Designing a minibinder against alkylmercury lyase

A tryptophan on a helix of alkylmercury lyase marks the site considered here, lying between an exposed strand edge and a stretch of mostly hydrophobic helical surface. Every structure and binding outcome below was predicted by computation, and none was measured.

Target sequence: MSHPTNIEPRNLAVRHFVYAHFVQHARPPSAAETAREFNMSAGQAEEIYQKLHRGHFLFLEPGSAHIRMANPFSARQSPFRVTTGRQTYAANCAWDMLGIPAMLGVDAQIEAECADCGGKITLAVKNGAVRHHNELIHFAVPFARWYDDLIFT

Starting sequence of the 70-residue binder: QITFDLSGVSREDVKELLEEKGKKYGSYDPEEMEKVLDAFEKAVKNPDESGHFIFLLKKYLYSNALKPPQ

That tryptophan, the target's W95, met binder residues F4, I54 and K58. The binder's first strand paired with the target strand around I137 and F139, its first helix reached target F143, W146 and F57, its third helix lay across target L98 to M103, and its tail rested by target H16. Each candidate was made from the best design so far.

Following K23P, Y25N and K58S, predicted affinity decreased relative to the starting design. Binder position 23 had no steady contact either way, although proline can disrupt a helix. Asparagine lost the tyrosine's packing on target R15 and F57. Serine kept target G99 but gave up W95 and the salt bridge to D96. Any of these changes could have contributed.

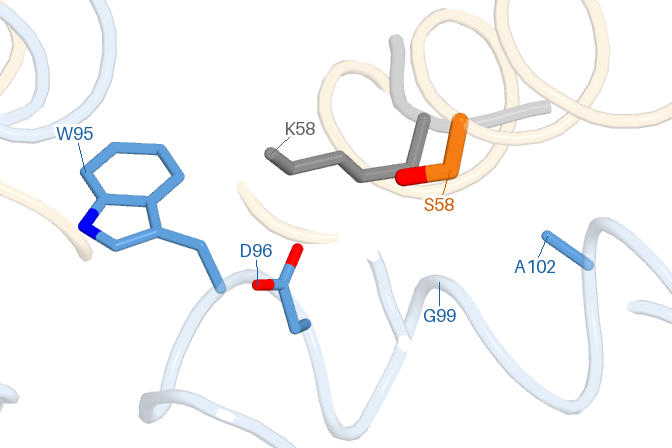
K58S is shown with the old side chain in gray, the new one in orange, and target W95, D96, G99 and A102 in blue. Dashes in these pictures mark polar contacts in a single prediction; the text goes by what most predictions agree on, which may be fewer bonds.

Per the model, binding after L57G and K67L moved sharply downward from the start. The candidate could not be placed reliably on the target. Binder L57 had made no steady contact and K67 had only grazed target H16, so their contacts did not explain the drop. Flexible glycine may have destabilized the third helix.

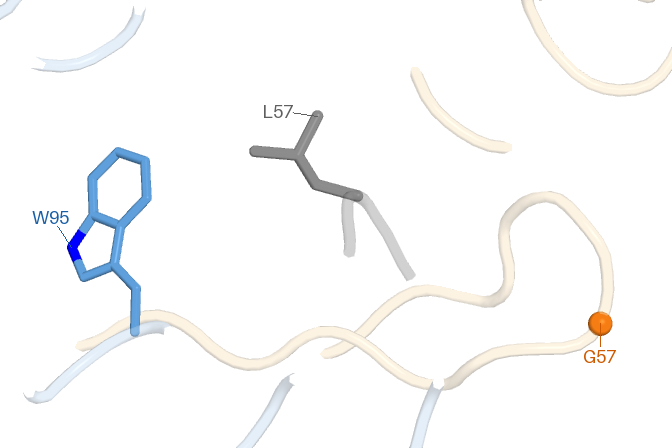
L57G is shown near target W95, with the variant laid onto the earlier design's pose.

With Y25I and K67Y, predicted binding came out much weaker than for the starting design. Isoleucine only brushed target R15 and F57, where the tyrosine had packed, suggesting that a hydrophobic side chain without the ring's reach was insufficient. Binder position 67 still hardly met target H16, but nearby P69 lost target L12 and A13.

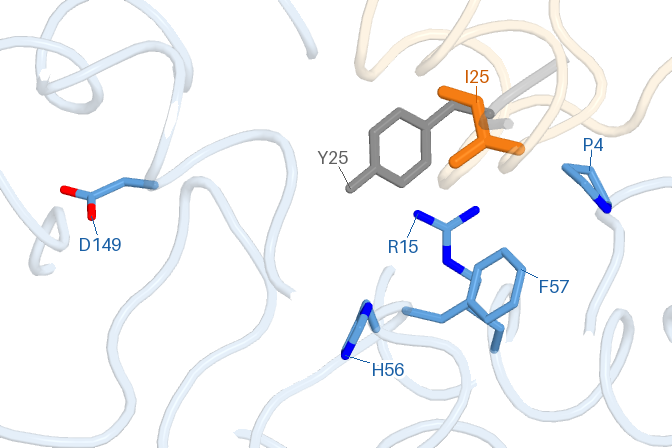
Y25I is shown with target R15, H56 and F57.

In the I54E and A65P variant, the modelled bond with the target was far weaker than at the start. Binder I54 had packed on target W95 and L98, whereas glutamate only skimmed L98, plausibly because a charge suits that oily patch poorly. Proline kept target Y19 and added R15 and a backbone hydrogen bond to H16, but may have strained the binder's helix.

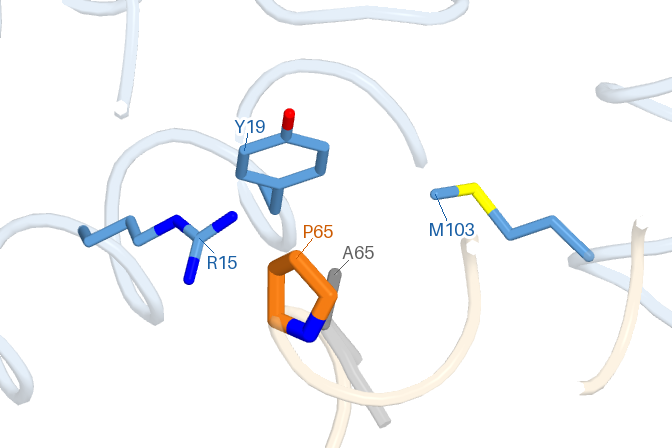
A65P is shown with target R15, Y19 and M103.

Owing to F53S and I54Y, the complex was predicted to weaken greatly against the start. Serine lost the phenylalanine's contact with target W146. The new tyrosine reached target W146 as well as W95 and L98, yet binder F4 lost target W95. The larger ring may have crowded its neighbours.

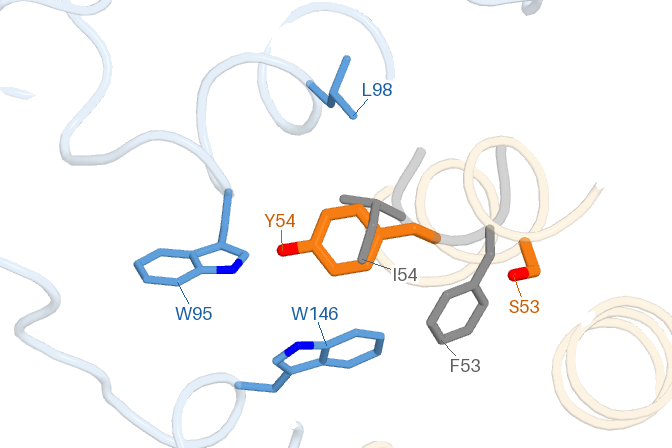
I54Y and F53S are shown with target W95, L98 and W146.

Following K23L, Y25K and F53Y, computed affinity fell below that of the starting design. Leucine found target N71, but lysine made only glancing contact with target R15 and F57, and Y53 on the binder lost target W146. Binder positions 25 and 53 again appeared sensitive, although neither was changed alone.

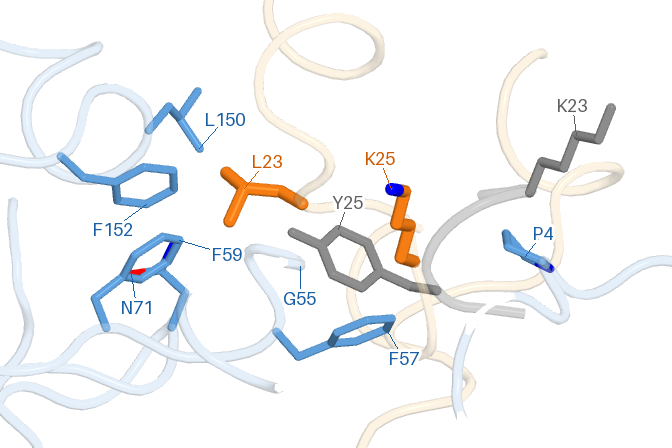
Y25K and K23L are shown with target G55, F57 and N71.

Per the model, binding after L6F and F55Y moved upward from the start. In the loop after the binder's first strand, leucine had lacked a steady partner, while phenylalanine packed on target W146. Binder Y55 kept target A102, V125 and G128 but lost P101. The new aromatic pairing was a plausible cause, though the credit belonged to both changes together. They were carried forward as the best design so far.

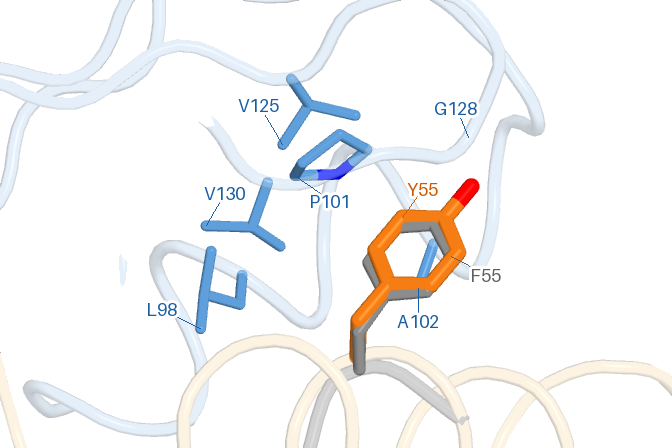
F55Y is shown with target P101, A102, V125 and G128.

With I2L and K58N, predicted binding came out about equal to the best design so far. Leucine kept target F139 and traded I121 and L123 for M97. Asparagine lost the salt bridge to target D96 but hydrogen-bonded to the backbone of W95, suggesting that the charge pair was replaceable. Neither change was kept.

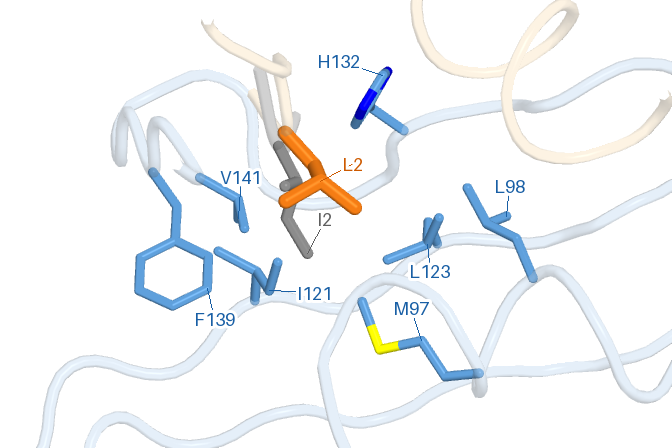
I2L is shown with target M97, I121, L123 and F139.

In the Q1N and Y62F variant, the computed bond was about as strong as in the best design so far, which stayed in place. Asparagine still paired with the target through its backbone, an interaction that asks little of a side chain. Phenylalanine, lacking the hydroxyl, lost the hydrogen bond to target D96 and packed only on N71. A new hydrogen bond from binder K58 to target N71 may have compensated.

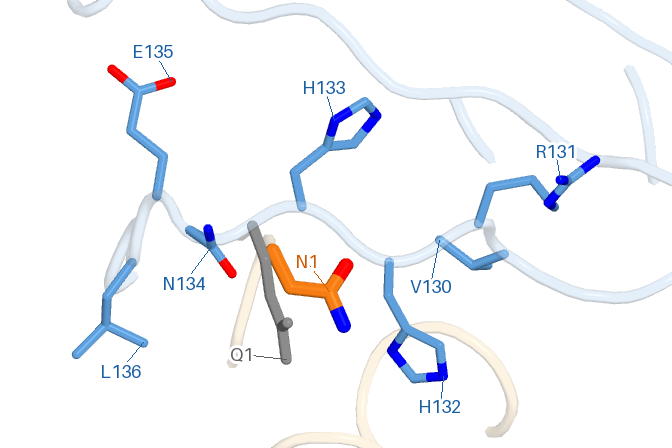
Q1N is shown with target H132, N134, E135 and L136.

After Y55M, P68N and P69L, the complex was predicted to hold about as well as before. Flexible methionine covered the tyrosine's patch and also reached target P101. The new tail residues lost the prolines' packing on target L12, A13 and H16. Either that packing mattered little or gains elsewhere offset it. The changes were not retained.

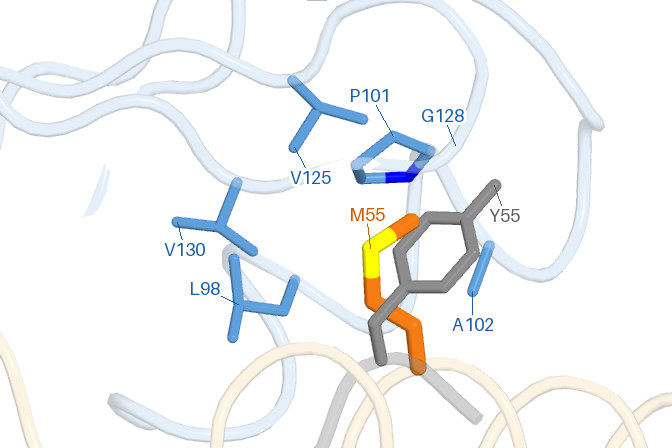
Y55M is shown with target P101, A102, V125 and G128.

Following K23Q, K58L and Y62L, predicted affinity was roughly maintained, and the best design so far stood. Binder position 23 remained at the fringe of the interface. Binder L58 packed on target W95 and G99, and binder L62 on target P72, G99 and M103. Their polar bonds to target D96 were gone, suggesting that hydrophobic coverage could serve about equally well here.

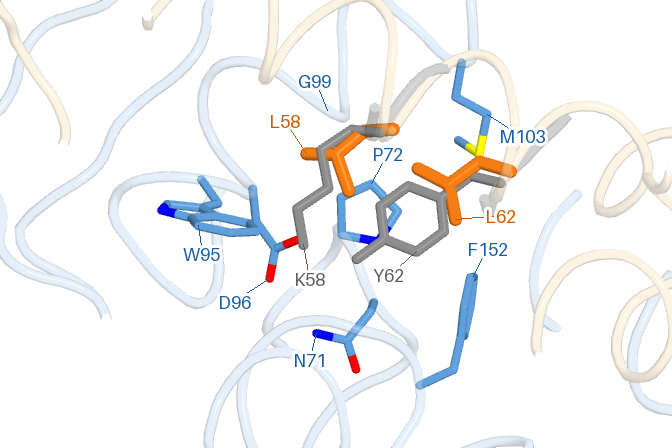
Y62L and K58L are shown with target P72, W95, D96, G99 and M103.

Per the model, binding after K24I and Y62F moved downward from the best design so far. Isoleucine kept target F57 but exchanged hydrogen bonds to T5 and G55 for a backbone bond to R15. Phenylalanine again lost target D96, and binder Y25 lost target H56 and F57. Since Y62F had been tolerated earlier, the cost probably depended on its pairing with K24I.

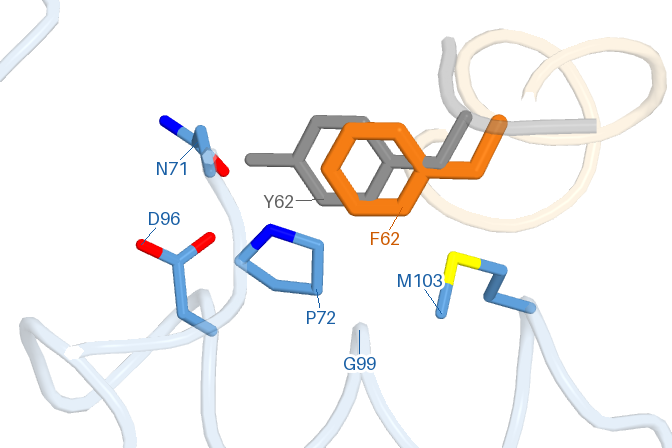
Y62F is shown with target N71, P72, D96 and M103.

With I2L and H52Q, modelled binding came out about level with the best design so far. Histidine had only brushed target G128 and V130, while glutamine hydrogen-bonded to their backbones. Leucine, however, lost target I121 and L123. A gain and a loss may have cancelled, and the candidate was set aside.

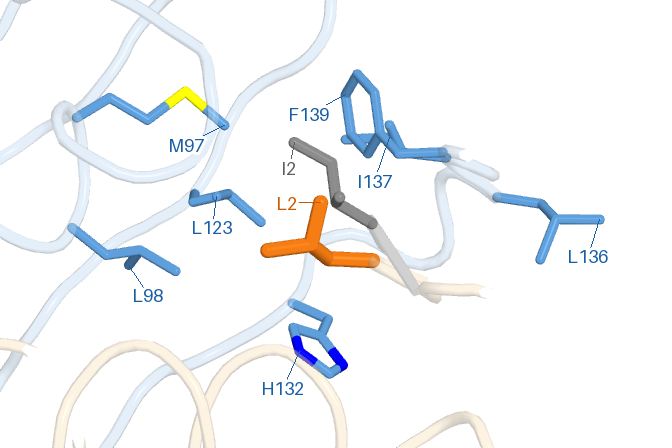
I2L is shown with target L123, H132, I137 and F139.

In the T3V, K24I and I54V variant, the predicted bond was stronger than in the best design so far. Binder V3 replaced a hydrogen bond to target H138 with packing, and valine generally suits a strand. Binder I24 packed on target H56 and F57, while the smaller V54 still covered target W95 and L98. Binder K23 and Y28 gained hydrogen bonds to the backbone of target T5 and H3, respectively, although strand pairing at target F139 loosened. K24I had also appeared in a losing candidate, so context seemed to matter. All three changes were carried forward.

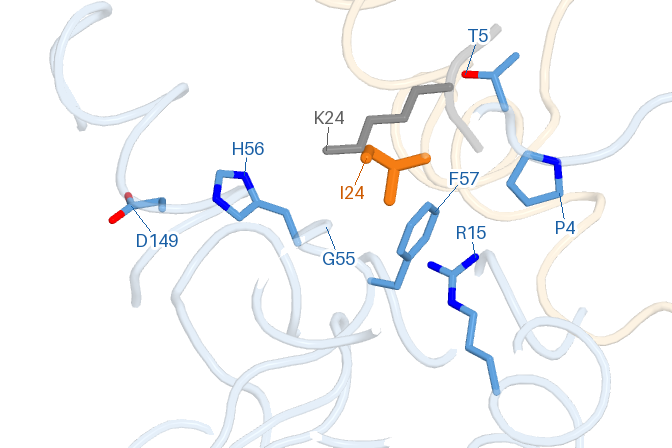
K24I is shown with target T5, R15, G55, H56 and F57.

Owing to D5W and Y28L, the modelled complex weakened relative to this new best design. Tryptophan kept target A140, added H138 and restored backbone pairing with F139. Leucine lost the tyrosine's packing and hydrogen bond at target H3, and binder K23 lost target T5. Releasing the target's N-terminal segment may have outweighed the gains along the strand.

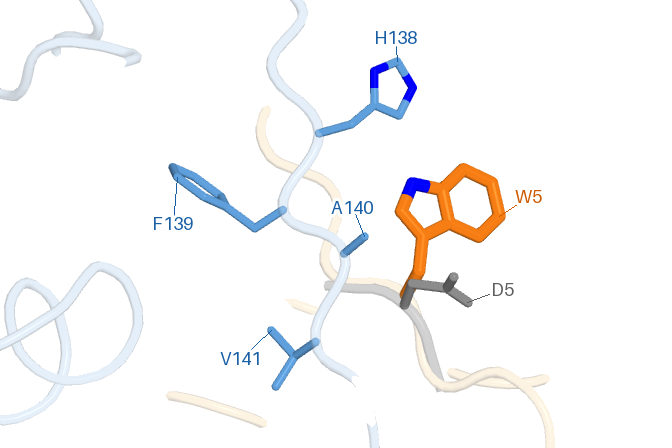
D5W is shown with target H138, F139, A140 and V141.

Following H52Q and A65V, predicted affinity increased over the best design so far. Glutamine again hydrogen-bonded to the backbones of target G128 and V130. At the other end of the third helix, valine kept alanine's contact with target Y19 and extended to M103, plausibly filling a small hydrophobic gap. Neither change was tested alone, and both were carried forward.

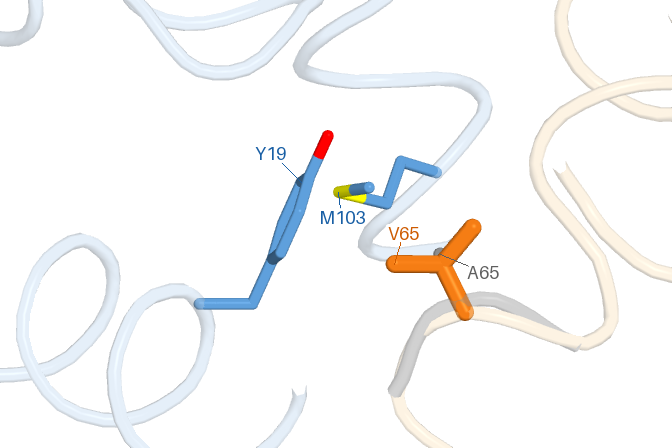
A65V is shown with target Y19 and M103.

Per the model, binding after Q1N, I2L and L57F moved neither clearly up nor down from the best design so far. Phenylalanine packed on target W95, which leucine had only grazed. Meanwhile binder N1 lost target L136 and some backbone pairing, and binder L2 traded target I121 and L123 for M97. These effects may have balanced, and the changes were not kept.

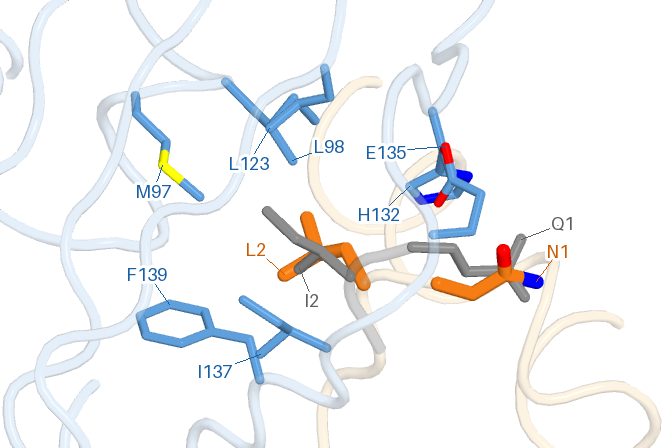
I2L and Q1N are shown with target M97, L123, H132, E135 and F139.

The best design overall carried T3V, L6F, K24I, H52Q, I54V, F55Y and A65V. It was predicted to bind far better than the start, with a confidently modelled interface.

Final sequence: QIVFDFSGVSREDVKELLEEKGKIYGSYDPEEMEKVLDAFEKAVKNPDESGQFVYLLKKYLYSNVLKPPQ

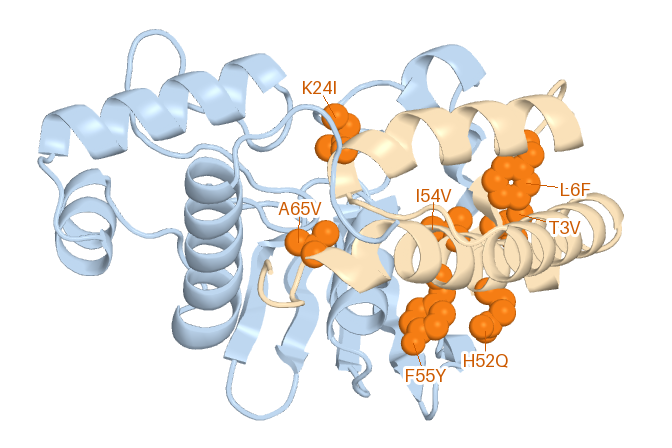
The whole final complex is shown with the target in pale blue, the binder in pale orange, and side chains that differ from the start as orange spheres.

Overall, the predictions favored a binder whose first strand paired with target I137 and F139, as it did again in the final model, and whose hydrophobic side chains covered target W95, L98 and W146. On the binder, that meant branched residues at 2 and 3, aromatic rings at 4 and 6, and a compact nonpolar residue at 54. Around this core they favored isoleucine at 24, tyrosines at 25 and 28, glutamine at 52 to reach the target's backbone, a sizeable, mostly nonpolar side chain at 55, and valine at 65. Binder positions 58 and 62 accepted either polar partners for target D96 or leucines.

Because changes always came in groups, both these preferences and the warnings remained inferences. The predictions disfavored binders that replaced Y25, Y28, F53 or K67, placed a charge or a bulky ring at 54, or introduced glycine or proline into the helices.